# Designing a nanobody against a Capnocytophaga DUF2262 protein

The target is a DUF2262 domain-containing protein from Capnocytophaga, possibly just one domain of it. The site is mostly β-strand, mixing hydrophobic and acidic side chains.

Target sequence: MKTITSNDLKNNQATILFNENPLTLVLEPDGEPLENTLKLTNSLIPRLNEMDGKAKKYLAKECLDTYNNKIRGEDKARLDLHSFENQLVLDEISFVGDDFMLFFYKGILEDFTWMASSSDGENFDEFDILT

Starting nanobody: EVQLQASGGGLVQAGGSLRLSCAASGSLAGLIILAWYRQSPGKERELVAKSIGSRISYADSVKGRFTISNDAAKNTVDLQMNSLKPEDTAVYYCNARRLPGRYAADGEPEVWGQGTQVTVSS

Every structure and effect here comes from a computational prediction, and none is confirmed by experiment. Numbering is sequential along each chain rather than by an antibody scheme. All replacements are in the binder, and each design is compared with the parent sequence, the best so far.

## G53→Y + Y103→W

Q: G53 in CDR2 grazes target E126, while Y103 in CDR3 hydrogen-bonds to target D91 and packs against E92, F104 and T113. What does enlarging both do?

A: Predicted affinity increases, and this becomes the parent sequence. Y53 covers target L102, M115, E126 and D128, hydrogen-bonding to D128. W103 moves its hydrogen bond to target E92 and reaches L130. Filling the space beside glycine plausibly helps, though neither replacement is isolated.

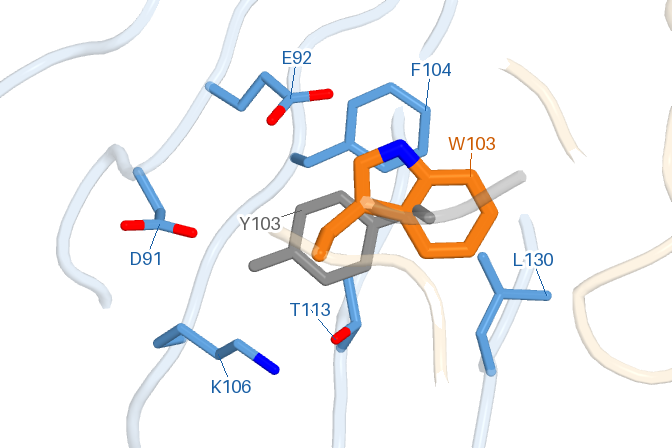
Y103→W beside target D91, E92, F104 and L130, with the old side chain gray, the new one orange and target residues blue. These views use one predicted model apiece and draw its polar contacts as dashes; some don't hold up in repeat predictions, and the text doesn't count them.

## G101→R + R102→M

Q: In CDR3, G101 skims target Q13, V26 and E92, and R102 bonds with D91 and E92. Can the arginine move over one position?

A: The predicted effect is negative. R101 forms salt bridges with target D91 and E92, and M102 rests on F104 and L130, but binder W103 loses F104. Pairing the charges apparently does not suffice.

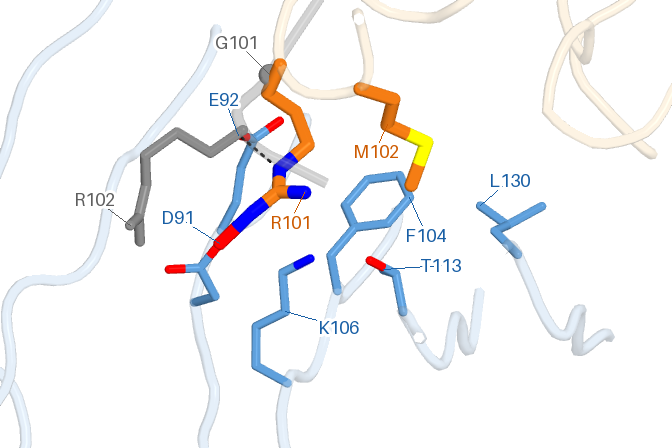
G101→R + R102→M near target D91, E92, F104 and L130.

## G101→Y + R102→K

Q: Starting from those same contacts, what do a ring and a lysine do?

A: Predicted affinity decreases sharply. Y101 lies against target Q13, while K102 bonds with T24 and D91 without the old backbone hydrogen bonds. The loop may accommodate a bulky residue at 101 poorly.

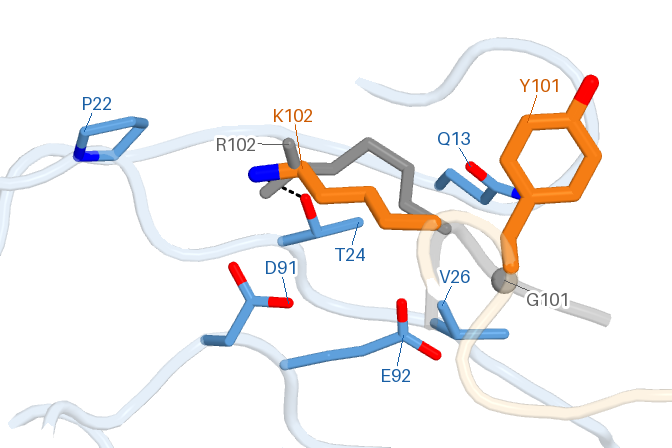
G101→Y + R102→K near target Q13, T24 and D91.

## R55→I

Q: R55 in CDR2 forms salt bridges with target D30 and D99 and lies against V96 and F100. Can a purely hydrophobic residue serve?

A: The predicted effect is strongly negative. The complex cannot be modelled reliably, so new contacts are unknown. Isoleucine cannot pair with aspartates, which suggests those salt bridges matter.

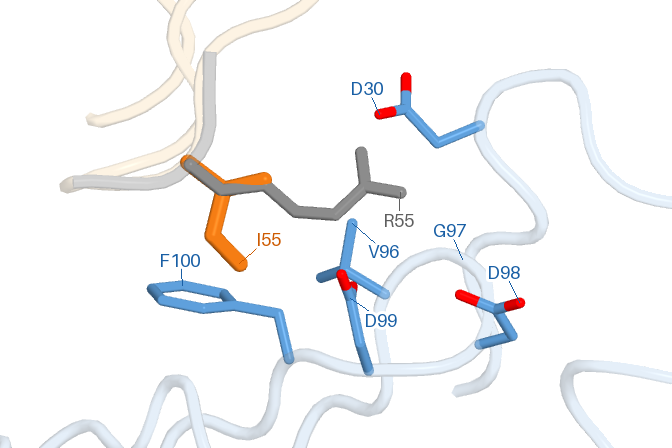
R55→I on the parent's pose, near target D30, V96, D99 and F100.

## I52→L

Q: I52 in CDR2 touches target V96. Does moving its branch point matter?

A: Predicted affinity increases, and L52 is carried forward. It contacts both target V96 and F100, and binder L31 gains L130. Leucine's shape probably fits this hydrophobic patch better.

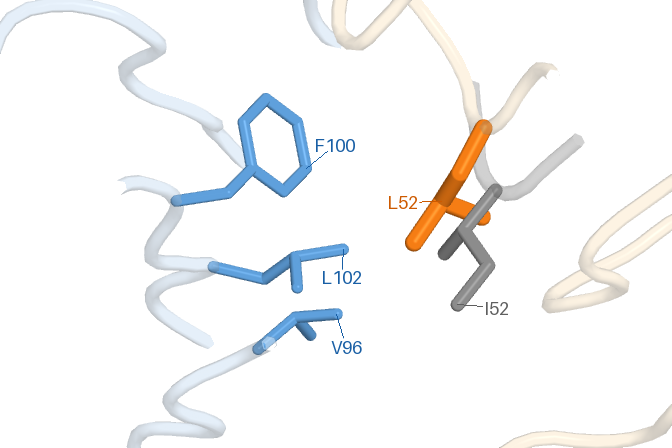
I52→L beside target V96, F100 and L102.

## Y53→R + R55→G

Q: Y53 covers target L102, M115, E126 and D128, and R55 bridges D30 and D99. What if CDR2's arginine sits at 53 instead?

A: A large decrease in predicted affinity follows. R53 pairs with target D128, G55 makes only glancing contact, and the binder shifts. Although binder K50 picks up target D99, this apparently cannot offset losing both original side chains.

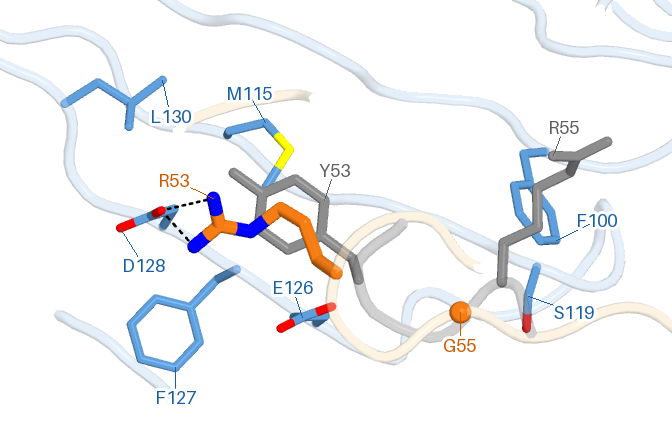
Y53→R + R55→G near target F100, M115, E126 and D128.

## L31→S + Y53→E

Q: L31 in CDR1 rests on target F104 and L130, and Y53 spans L102, M115, E126 and D128. How do more polar residues fare?

A: The predicted effect is strongly negative. S31 only brushes target L102 and F104. E53 touches F100, M115 and E126 but brings its charge close to E126 and D128. Repulsion and lost hydrophobic contact may both contribute.

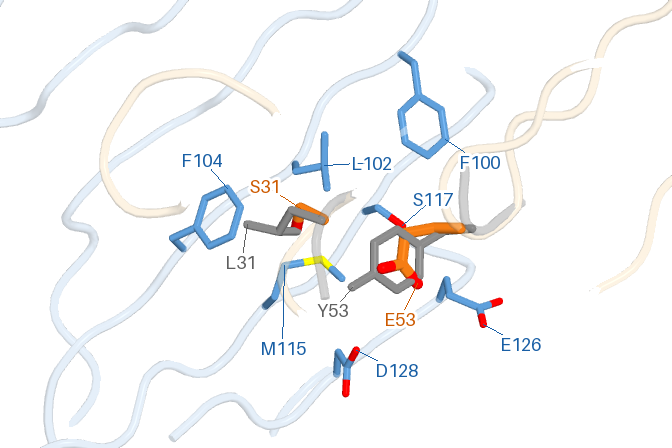
L31→S + Y53→E near target F104, E126 and D128.

## S54→H + R102→K

Q: S54 in CDR2 hydrogen-bonds to target D125 and E126, and R102 pairs with D91 and E92. What do histidine and lysine change?

A: Predicted affinity is essentially unchanged, and the parent sequence stays. H54 bonds with target E126, while K102 keeps the D91 salt bridge and contacts E92. Lysine seems tolerable, pointing to Y101 in the earlier decrease.

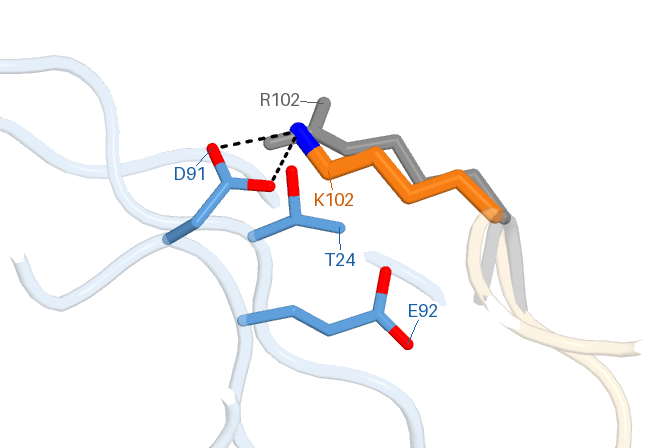
R102→K beside target T24, D91 and E92.

## L31→P + W103→Y

Q: L31 contacts target F104 and L130, and W103 lies across E92, F104, K106 and T113. What follows from proline and a return to tyrosine?

A: The predicted effect is positive, and both replacements enter the parent sequence. P31 keeps leucine's partners, while Y103 keeps tryptophan's and restores the hydrogen bond to target D91. Proline may also stiffen CDR1, but their contributions cannot be separated.

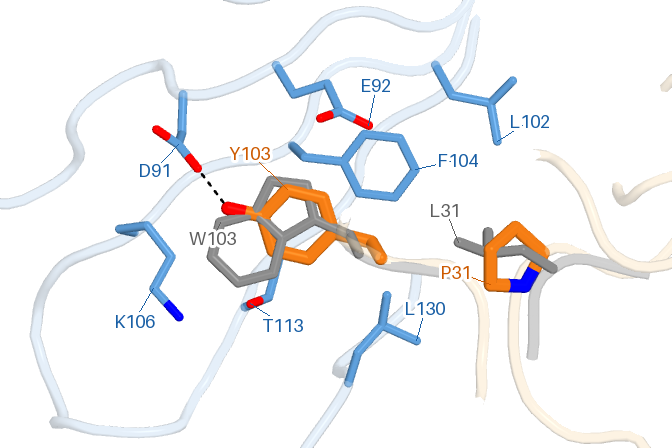
L31→P + W103→Y near target D91, F104 and L130.

## G30→N + Y103→E

Q: G30 in CDR1 skims target D128 and L130, while Y103 bonds to D91 and covers E92, F104, K106 and T113. Do an amide and an acid suit these places?

A: Predicted affinity decreases. N30 only grazes target L130, E103 finds no stable partner, and binder R102 loses its bonds to D91 and the E92 backbone. Those acidic target residues probably repel glutamate.

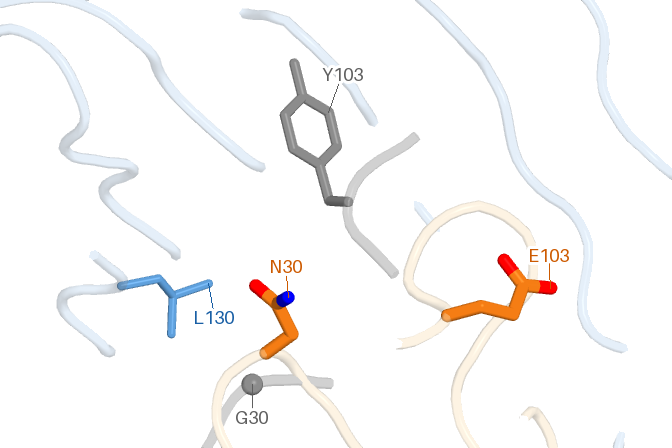
G30→N + Y103→E with target L130.

## Y53→N + R102→L

Q: Y53 spans target L102, M115, E126 and D128, and R102 bonds with T24, D91 and E92. Can smaller, neutral residues substitute?

A: The predicted effect is negative. N53 hydrogen-bonds to target S117 and touches E126. The new leucine contacts target T24 and E92 but forms no salt bridges. Reduced coverage and lost charge are both plausible causes.

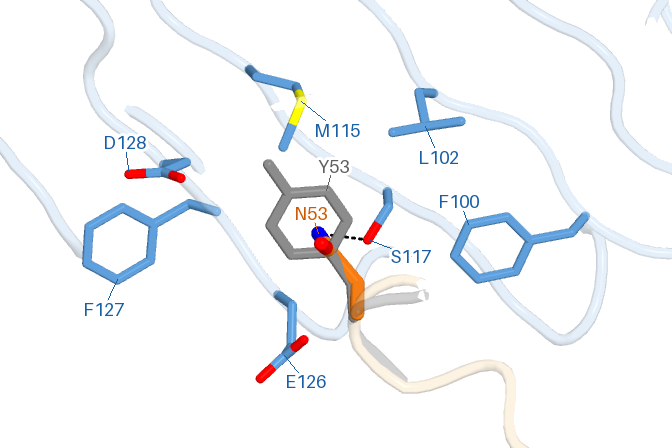
Y53→N near target M115, S117, E126 and D128.

## Y103→A

Q: Y103 bonds to target D91 and packs against E92, F104, K106 and T113. What is its ring worth?

A: Predicted affinity holds about level, and the parent sequence keeps tyrosine. A103 still touches target F104 and hydrogen-bonds to E92 through its backbone. Despite its contacts, the ring appears dispensable.

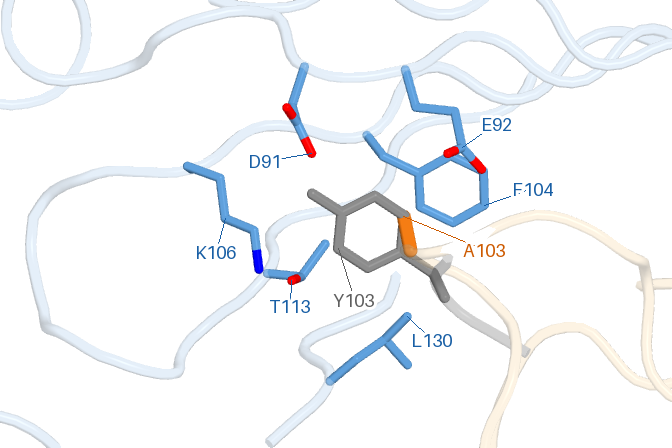
Y103→A beside target D91, E92 and F104.

## G30→H + R97→H

Q: G30 lightly touches target D128 and L130, and R97 in CDR3 forms salt bridges with E28 and D30. What happens with histidine at both?

A: Predicted affinity decreases. H30 skims target L130 and T131, and H97 only hydrogen-bonds to E28. Shorter and mostly neutral, histidine is probably a poor substitute for arginine here.

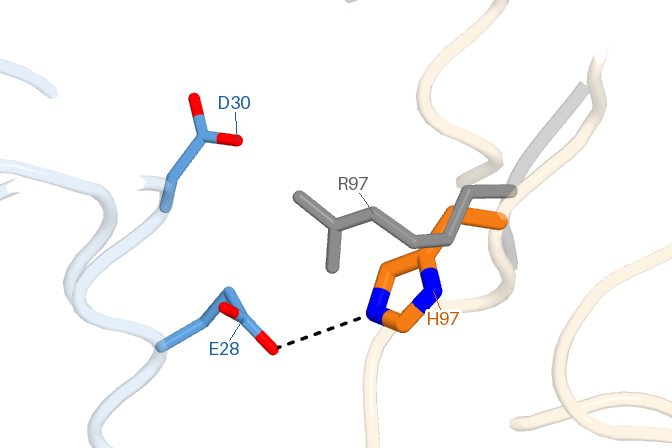
R97→H beside target E28 and D30.

## K50→V + R55→H

Q: K50 in CDR2 bonds to the side chain and backbone of target D30, and R55 pairs with D30 and D99. Can packing replace charge?

A: The predicted effect is negative. V50 touches target D30 and H55 retains V96 and F100, but the salt bridges disappear, which likely explains the decrease.

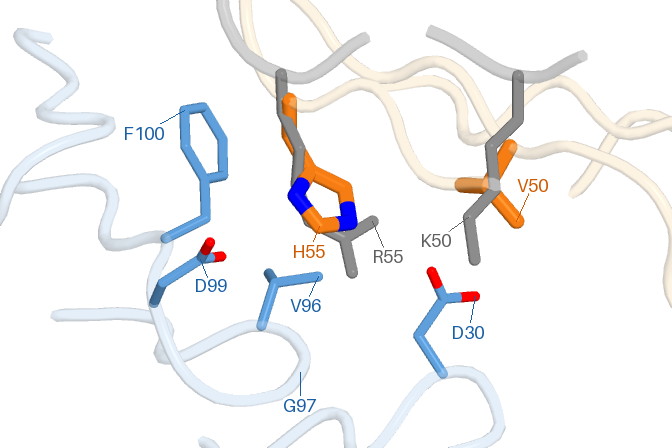
K50→V + R55→H near target D30, V96, D99 and F100.

## P100→Y + Y103→E

Q: In CDR3, P100 rests on target V26 and E28, and Y103 contacts D91, E92, F104, K106 and T113. Can the aromatic ring move to 100?

A: Predicted affinity decreases. Y100 takes over target E92, F104 and T113 and reaches L130, but E103 has no lasting contact, and binder L99 loses target V96 and L102. The loop seems to rearrange unfavorably.

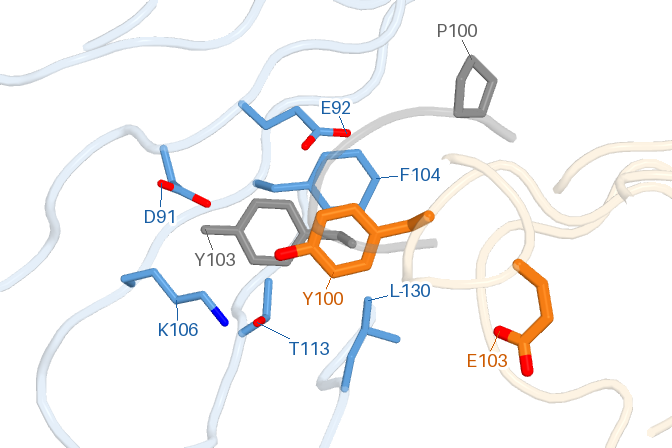
P100→Y + Y103→E near target E92, F104, T113 and L130.

## L99→T + G101→D

Q: L99 in CDR3 packs against target E28, V96 and L102, while G101 brushes Q13, V26 and E92. What does added polarity do?

A: The predicted effect is negative. T99 just grazes target E28 and S94, D101 has no stable partner, and binder R102 loses its backbone hydrogen bonds. Lost packing and an acid near target E92 may each be costly.

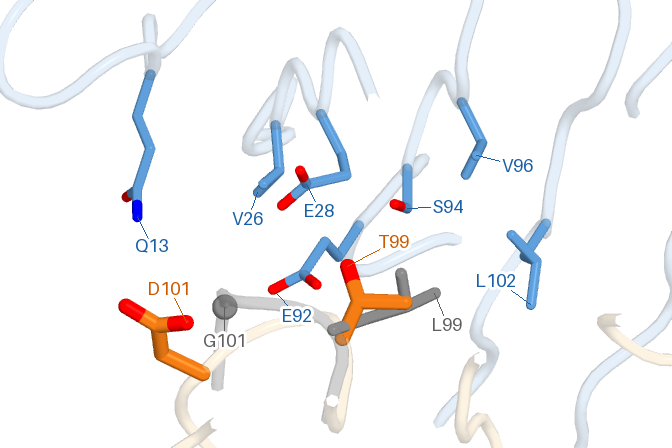
L99→T + G101→D near target E28, E92, V96 and L102.

## L31→P + I52→L + G53→Y

The best design carries these replacements, with Y103 as at the start. Its interface is modelled confidently, and its predicted affinity is far above the starting nanobody's.

Final sequence: EVQLQASGGGLVQAGGSLRLSCAASGSLAGPIILAWYRQSPGKERELVAKSLYSRISYADSVKGRFTISNDAAKNTVDLQMNSLKPEDTAVYYCNARRLPGRYAADGEPEVWGQGTQVTVSS

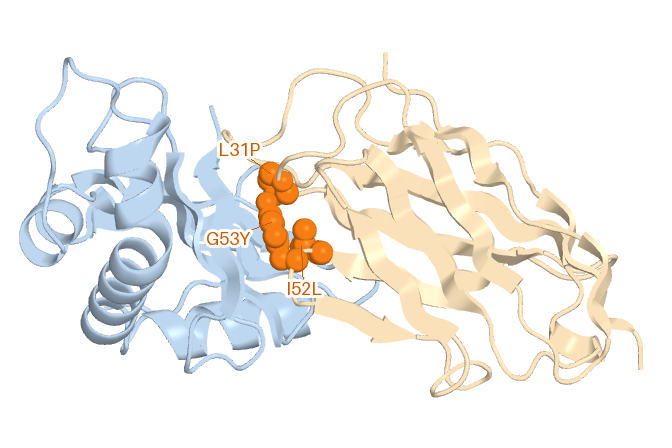
The final complex, with the target pale blue, the binder pale orange and side chains differing from the start as orange spheres.

## What this target wants

The predictions favor positive charges facing the target's acids: binder K50, R55 and R97 around target E28, D30 and D99, and arginine or perhaps lysine at 102 beside D91 and E92. The evidence is clearest for R55, since the others change only in pairs.

Between these charges, they favor close hydrophobic packing: binder L52 on target V96 and F100, L99 on V96 and L102, and P31 on F104 and L130. Tyrosine suits binder position 53, covering target L102 and M115 while hydrogen-bonding to D128. Position 103 tolerates even alanine.

Designs fare worse in the predictions when they remove those positive charges, put acids at binder positions 53, 101 or 103, or replace G30, P100 or G101, although paired replacements leave individual blame uncertain.